Editing an antibody Fv against a Bradyrhizobium GDSL-type esterase/lipase

A glutamate near the end of a helix, ringed by hydrogen bonds from the starting antibody's light chain, marked the site on this GDSL-type esterase/lipase family protein from an unclassified Bradyrhizobium. Every structure and every rise or fall in affinity below was estimated by computation, not measured.

Target: SVKVVNASVNHDSAARGLARLNQSVTDDTDAVILELGGNDMLRGIEPNVTRTALAAILRNLETRQIVALLCGARPHTNFGDEYEKAFAAMFSGLASEYNVLFYPAFD

Starting Fv: VH: EVKLVESGGGLVAPGGSLKLSCAASGFDLEDYSMSWVRQTPEKRLEWVAYINVVDGNTYYPDTVKGRFTISRDNAKNTLYLQMSSLKSEDTAIYYCIRIFFYERYWGQGTTLTVSS VL: DVLMTQTPLSLPVSLGDQASISCRSSQTLLSSEGNTNLEWYLQKPGQSPKLLIYRVSNRASGVPDRFSGSGSGTDFTLKISRVEAEDLGVYYCFQRLDNTFTFGGGTKLEIK

Folding the sequences together gives this model.
Amino acid sequence: SVKVVNASVNHDSAARGLARLNQSVTDDTDAVILELGGNDMLRGIEPNVTRTALAAILRNLETRQIVALLCGARPHTNFGDEYEKAFAAMFSGLASEYNVLFYPAFD
Amino acid sequence: EVKLVESGGGLVAPGGSLKLSCAASGFDLEDYSMSWVRQTPEKRLEWVAYINVVDGNTYYPDTVKGRFTISRDNAKNTLYLQMSSLKSEDTAIYYCIRIFFYERYWGQGTTLTVSS
Amino acid sequence: DVLMTQTPLSLPVSLGDQASISCRSSQTLLSSEGNTNLEWYLQKPGQSPKLLIYRVSNRASGVPDRFSGSGSGTDFTLKISRVEAEDLGVYYCFQRLDNTFTFGGGTKLEIK
């Protein structure tokens, strides 16, 4: 059978998802859905901080040869259009760098 | 099962044009970045086209820029390489490649010969 | 365009020997994301090239641990600790920096 894990739990930030990664994704996992970063965005975290955490997750999964699907987040925030565009660009930049499956928006 | 099958190669005179096809099965081509790479008779490998599905852009080396165009038809699940102003140095086996994370899937190749 | 220089062009070995292949780039391969996207491929006669190593040192699925990659900046090495008959063929290094791709000129690994 195929084991698919969603790395998002209870409104975690990307940094907390990274911290839990070995618990949430065991070596028998076939694929991971990365639905992280939306809470970072709602909290006004700098996109580069979120990018660094997500990149570390992707490198871990790549080395373990576990398939990743990256879901972009686009919650409505009070931080403005430039902030939201920067977050969207951060997600697409990661997908391009790591050549992973990418869903650009997840409302 | 993932498969990539190239076709459309053949013999073309210098200055001519040809369109190569790469039929994809086992996945939706629209979700993946794809590349064309050629292998010359001297066994050199040369990248000639890339489509980055994430940013929607196409990329080419200077040696073919303006002469080659990568495109796709998602309804037919097929990748294309349109080549024009062909030169003898374009003679090669042409491969299409799916680029996915830690994996690289190469097709079988199709041969183009450019000769008078 | 990034140039990739591969040496030697031909590498005769006896089975069981260690083999070492060098690849040098004309500029650093470190991307803005902090990755070095250098790969090694093996092409056996009559086959398409197959990925051996990605991101400098990670073995692709099914690649034996006698293959190892190393390097940084502009200088990279592929080592085969004990050459077997199935390892014979042409090896290529490869870079993908900023949506551009370059192969090295190839190294033919062959029996003395």

Numbering ran sequentially along each chain, and residues labelled heavy or light belonged to the antibody. The glutamate was target E97, met by light S31, N35, N37 and R96. Nearby, light R55 formed a salt bridge with target E62, while heavy F101 in CDR-H3 paired backbones with target N99.

Design 1 combined heavy D31->K, heavy F101->Y and light R96->N, and predicted affinity was far lower than at the start. No reliable pose emerged, so contacts could not explain the drop or assign it to an edit. The starting Fv remained the current lead.

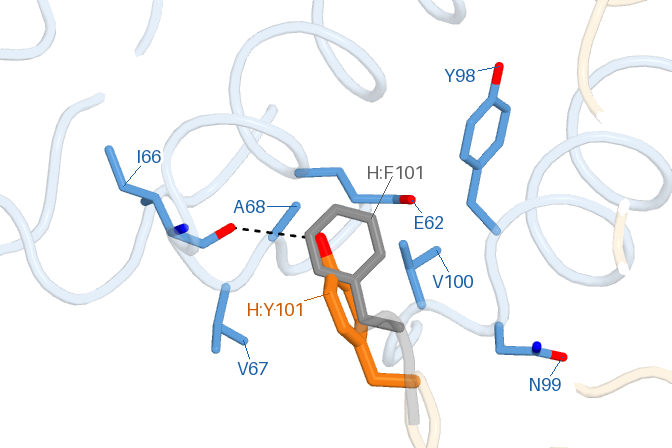
Heavy F101->Y near target A68, N99 and V100, with the old side chain gray, the new one orange and target residues blue. Dashes in these pictures mark polar contacts in a single prediction; some don't hold up in repeat predictions, and the text doesn't count them.

Design 2, heavy D31->K with heavy Y102->W, had far higher predicted affinity and became the current lead. In CDR-H1, the aspartate had only grazed target L101, whereas lysine lay against target L101 and Y103 and paired backbones with target F102. In CDR-H3, tryptophan gave up a hydrogen bond to the target Q65 backbone but reached target V67. Lysine's long stem and the broader ring plausibly both suited this nonpolar surface, though neither edit was isolated.

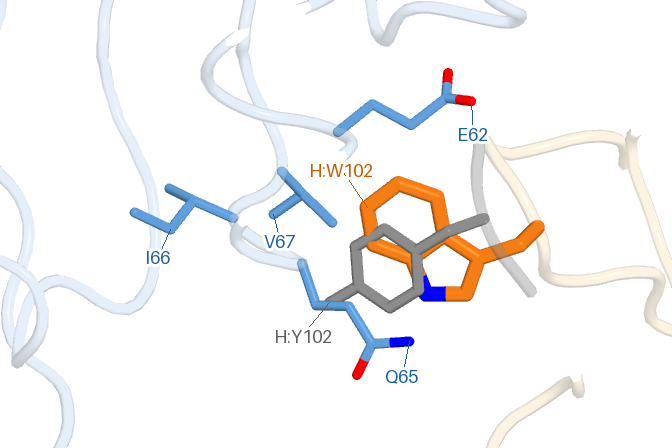
Heavy Y102->W beside target E62, Q65, I66 and V67.

With heavy V54->E and light R59->W, design 3 fell far below the current lead in predicted affinity. It could not be placed with confidence. The CDR-H2 valine had rested on target F91, S92 and F102, where a charge may have been costly, while the arginine had merely brushed target Q65.

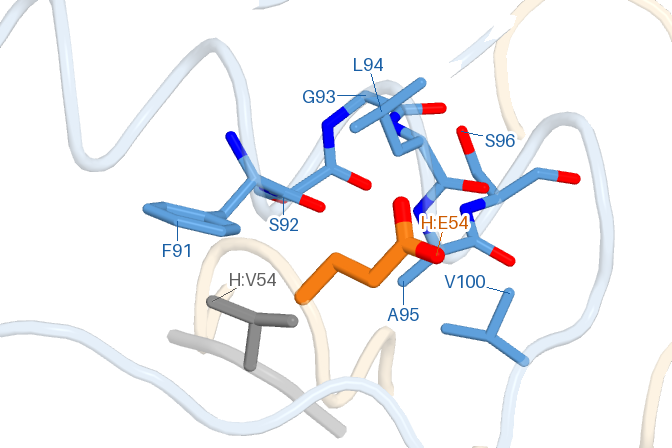
Heavy V54->E laid onto the earlier pose, near target F91, S92 and A95.

Design 4 carried heavy V54->N and heavy W102->N, and predicted affinity was much lower. The pose shifted, with heavy N54 bonding to the backbone of target V100 and F102. Heavy N102 touched only target E62, leaving target Q65 and V67. The new polar contacts apparently did not repay the lost packing.

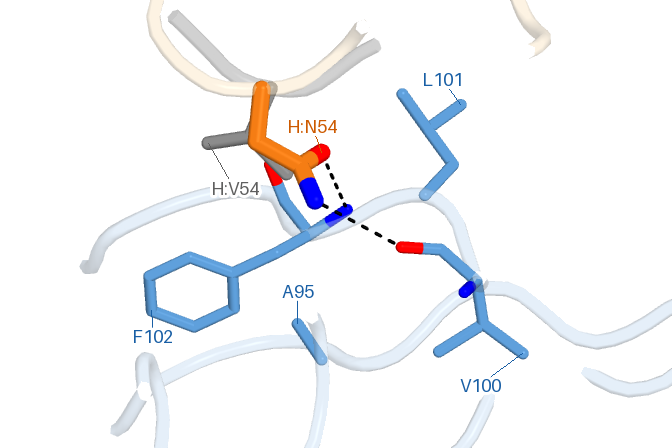
Heavy V54->N near target V100, L101 and F102, with the old binder laid onto the new pose.

Heavy V54->T, heavy W102->Y and light Y54->F gave design 5 lower predicted affinity. Threonine lost target F91 and F102, and tyrosine regained the target Q65 backbone bond but lost target V67. The framework phenylalanine still leaned on target E62. Heavy K31 also lost its backbone pairing, which may have added to the cost.

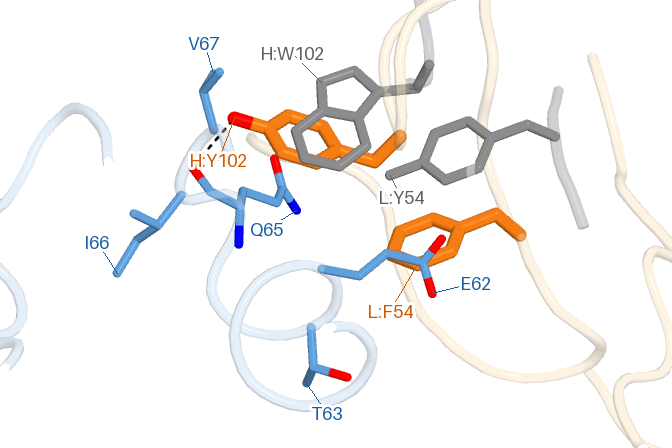
Heavy W102->Y and light Y54->F around target E62, Q65, I66 and V67.

Design 6 paired heavy K31->V with light R55->I, for a far lower predicted affinity. No dependable pose was found. The edits replaced the lysine lying along target L101 and Y103 and the CDR-L2 arginine bridging target E62 and E97, so either could have been responsible.

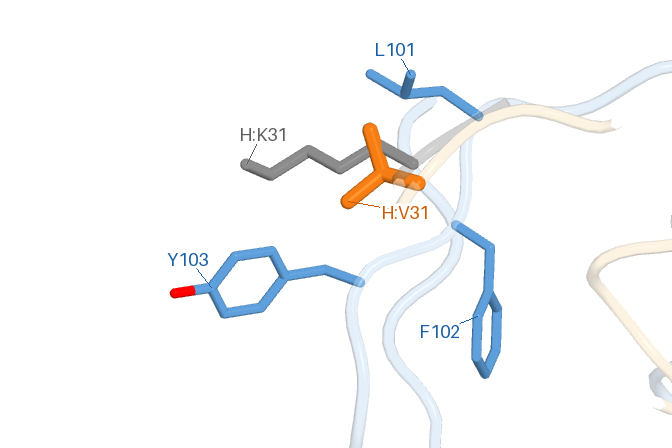
Heavy K31->V laid onto the earlier pose, beside target L101, F102 and Y103.

In design 7, light R55->I alone left predicted affinity far lower. Isoleucine still touched target E62, but the salt bridges to target E62 and E97 and the packing against target Y98 were gone. This acidic patch seemed to need a long, positive side chain.

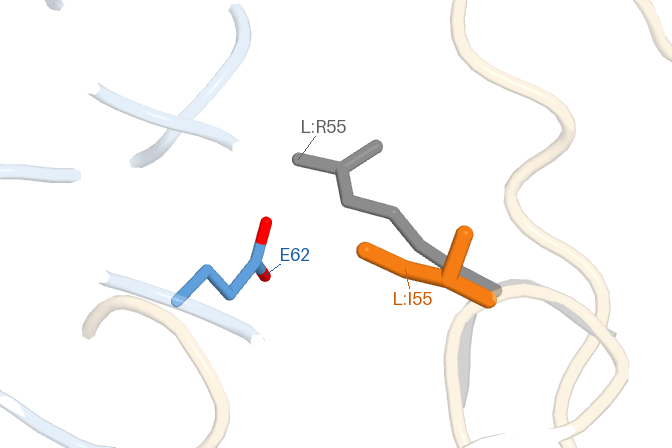
Light R55->I beside target E62, with the old binder laid onto the new pose.

Design 8 made heavy K31->D, N52->S and F101->Y, and its predicted affinity was much lower. Heavy K31 had packed against target L101 and Y103, and heavy N52 had hydrogen-bonded to target S92. With the new pose uncertain, the cause stayed unresolved.

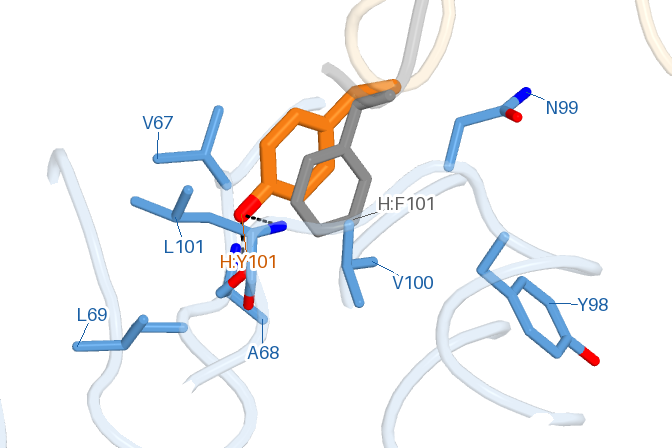
Heavy F101->Y among target V67, A68, N99 and V100.

Light R55->Q, the sole edit in design 9, lowered predicted affinity sharply. There was no trustworthy pose to inspect. Glutamine could donate hydrogen bonds but lacked arginine's charge and reach, suggesting that polarity alone was insufficient beside target E62 and E97.

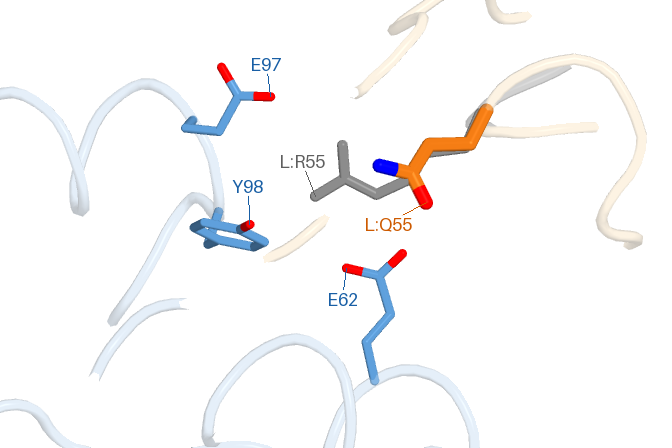
Light R55->Q laid onto the earlier pose, near target E62, E97 and Y98.

Design 10 made heavy F101->Y by itself, and predicted affinity was higher. The ring stayed against target V67, A68 and V100, and the pairing with target N99 held. A new hydrogen bond to the target A68 backbone, presumably from the added hydroxyl, probably supplied the gain. The drops in designs 1 and 8 therefore likely came from their other edits or from the combinations. This became the current lead.

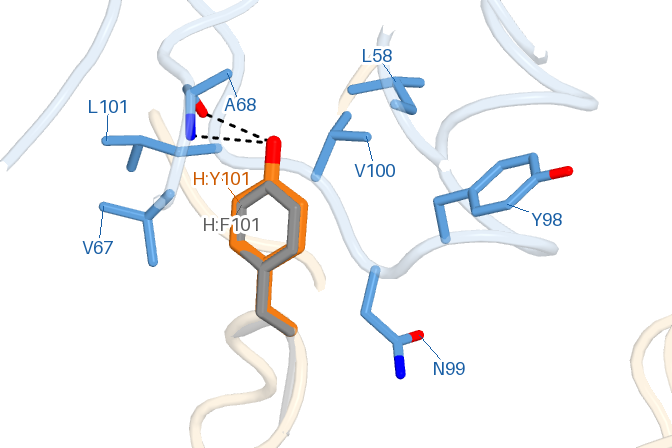
Heavy F101->Y with target L58, V67, A68, N99 and V100.

Heavy Y32->L, light E33->H and light R59->K raised predicted affinity in design 11, and all were carried into the current lead. In CDR-L1, histidine exchanged a salt bridge with target R51 for a hydrogen bond, added packing on target Y98 and bonded through its backbone to target R59. Removing a negative charge beside target E97 may have helped, but that edit was not tested alone. Leucine kept the contact with target L101, and lysine made no lasting contact.

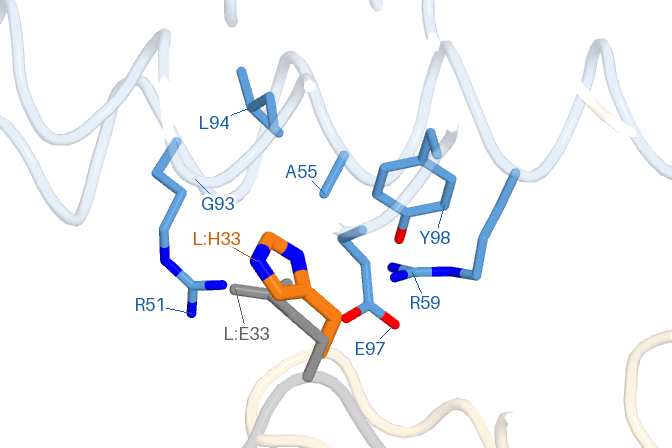
Light E33->H among target R51, R59, E97 and Y98.

For design 12, light Y54->D, predicted affinity was far lower. The tyrosine had lain against target E62 and hydrogen-bonded to target Q65. Aspartate lost these contacts and set a negative charge close to that glutamate, probably repelling it.

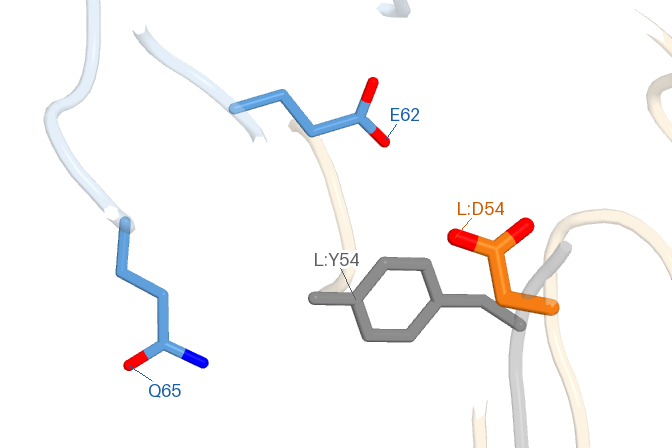
Light Y54->D beside target E62 and Q65.

Design 13 brought together heavy V54->Y, heavy R104->T and light R55->N, with much lower predicted affinity. Asparagine hydrogen-bonded to target E62 but formed no salt bridges, consistent with the earlier losses at this position. The bulky tyrosine sat toward target A95 and S96, away from target F91, and heavy K31 lost its contacts. Heavy R104 had scarcely reached the target, and threonine found no steady partner.

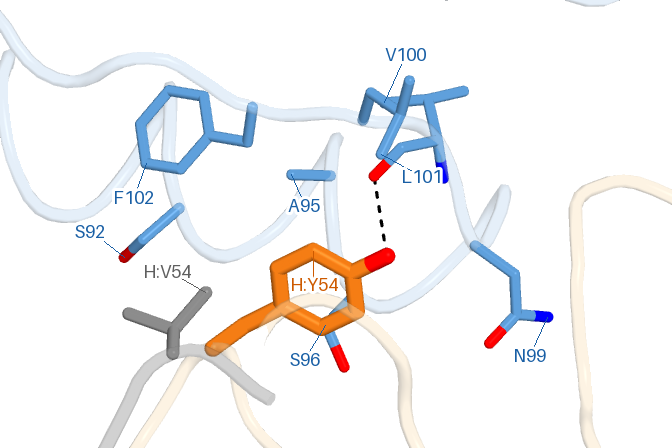
Heavy V54->Y near target A95, S96 and F102, with the old binder laid onto the new pose.

After heavy Y101->F and light S31->R, predicted affinity in design 14 was lower. Phenylalanine packed widely but could not bond to the target A68 backbone. Arginine replaced serine's hydrogen bond to target E97 with a salt bridge, yet came close to the positive target R51, which may have offset the benefit.

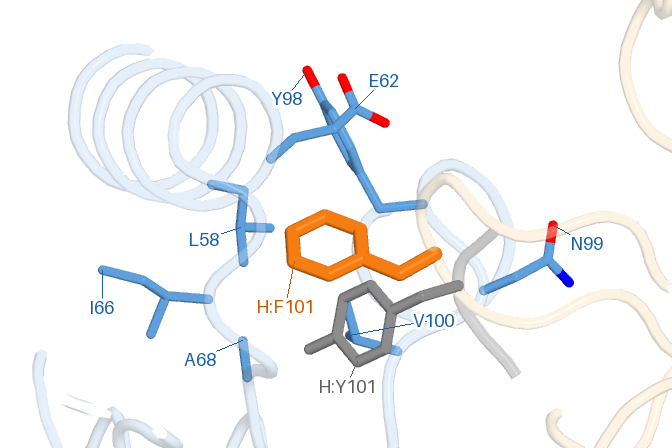
Heavy Y101->F among target L58, E62, A68 and Y98.

Design 15, with heavy I99->L, heavy Y101->F and light S32->R, came out far lower in predicted affinity. The bond to target A68 was again missing, as were the heavy K31 contacts. Leucine still met target N99, and the arginine made no stable contact. The contacts did not clearly explain why this drop exceeded the previous one.

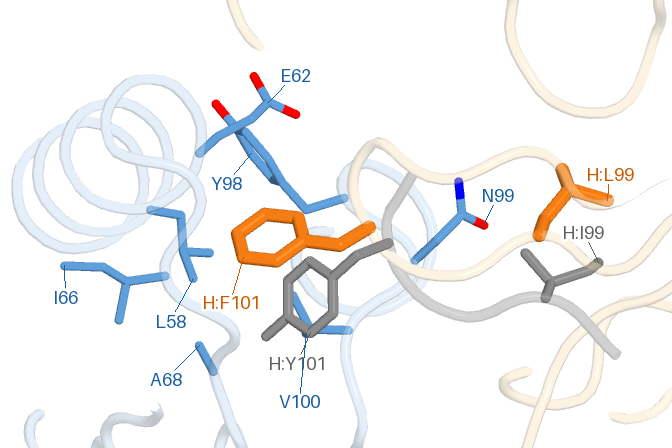
Heavy Y101->F and I99->L near target A68, Y98, N99 and V100.

Heavy F100->D and light S31->E sent predicted affinity far lower in design 16. The antibody took a different pose, in which the aspartate only skimmed target F79, G80 and E82. The phenylalanine had covered target V67 and L101, and the serine had bonded to target E97. Acids probably suited neither the nonpolar patch nor that glutamate.

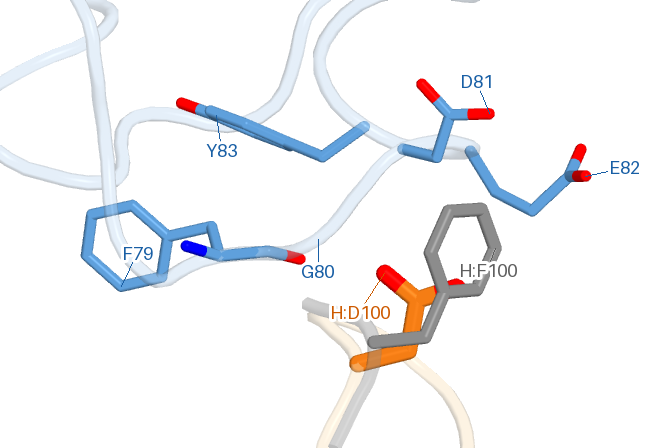
Heavy F100->D near target F79, G80 and E82, with the old binder laid onto the new pose.

Design 11 was the best overall, with a confidently modelled interface and far higher predicted affinity than the start. It carried heavy D31->K, Y32->L, F101->Y and Y102->W, with light E33->H and R59->K.

Final Fv: VH: EVKLVESGGGLVAPGGSLKLSCAASGFDLEKLSMSWVRQTPEKRLEWVAYINVVDGNTYYPDTVKGRFTISRDNAKNTLYLQMSSLKSEDTAIYYCIRIFYWERYWGQGTTLTVSS VL: DVLMTQTPLSLPVSLGDQASISCRSSQTLLSSHGNTNLEWYLQKPGQSPKLLIYRVSNKASGVPDRFSGSGSGTDFTLKISRVEAEDLGVYYCFQRLDNTFTFGGGTKLEIK

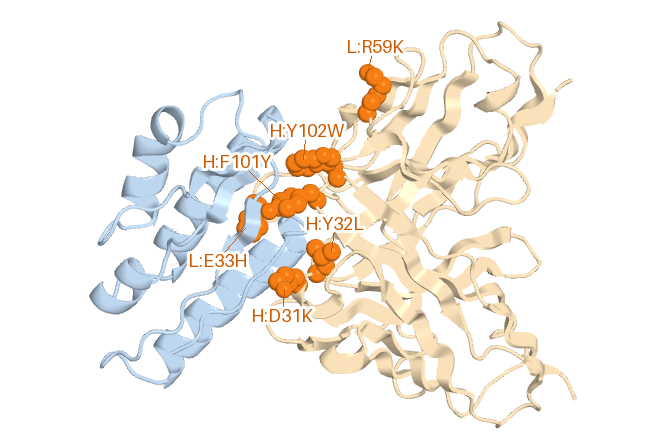
The final complex, with the target pale blue, the binder pale orange and side chains that differ from the start as orange spheres.

On the light chain, the predictions favored meeting target E62 and E97 with positive charge and hydrogen-bond donors. Light R55 bridged the glutamates, light Y54 lay against target E62, and light S31, N35, N37 and R96 surrounded target E97. On the heavy chain, they favored aromatic F100, Y101 and W102 around target V67, with the tyrosine also bonding to the target backbone. Heavy K31 and a compact, nonpolar heavy V54 held the stretch around target F102.

Single edits supported light R55, light Y54 and heavy Y101 most directly, while preferences such as light H33 rested on combined edits. The predictions disfavored neutral replacements for light R55, acids close to the target's glutamates, and designs that put polar side chains in place of heavy V54, F100 or W102.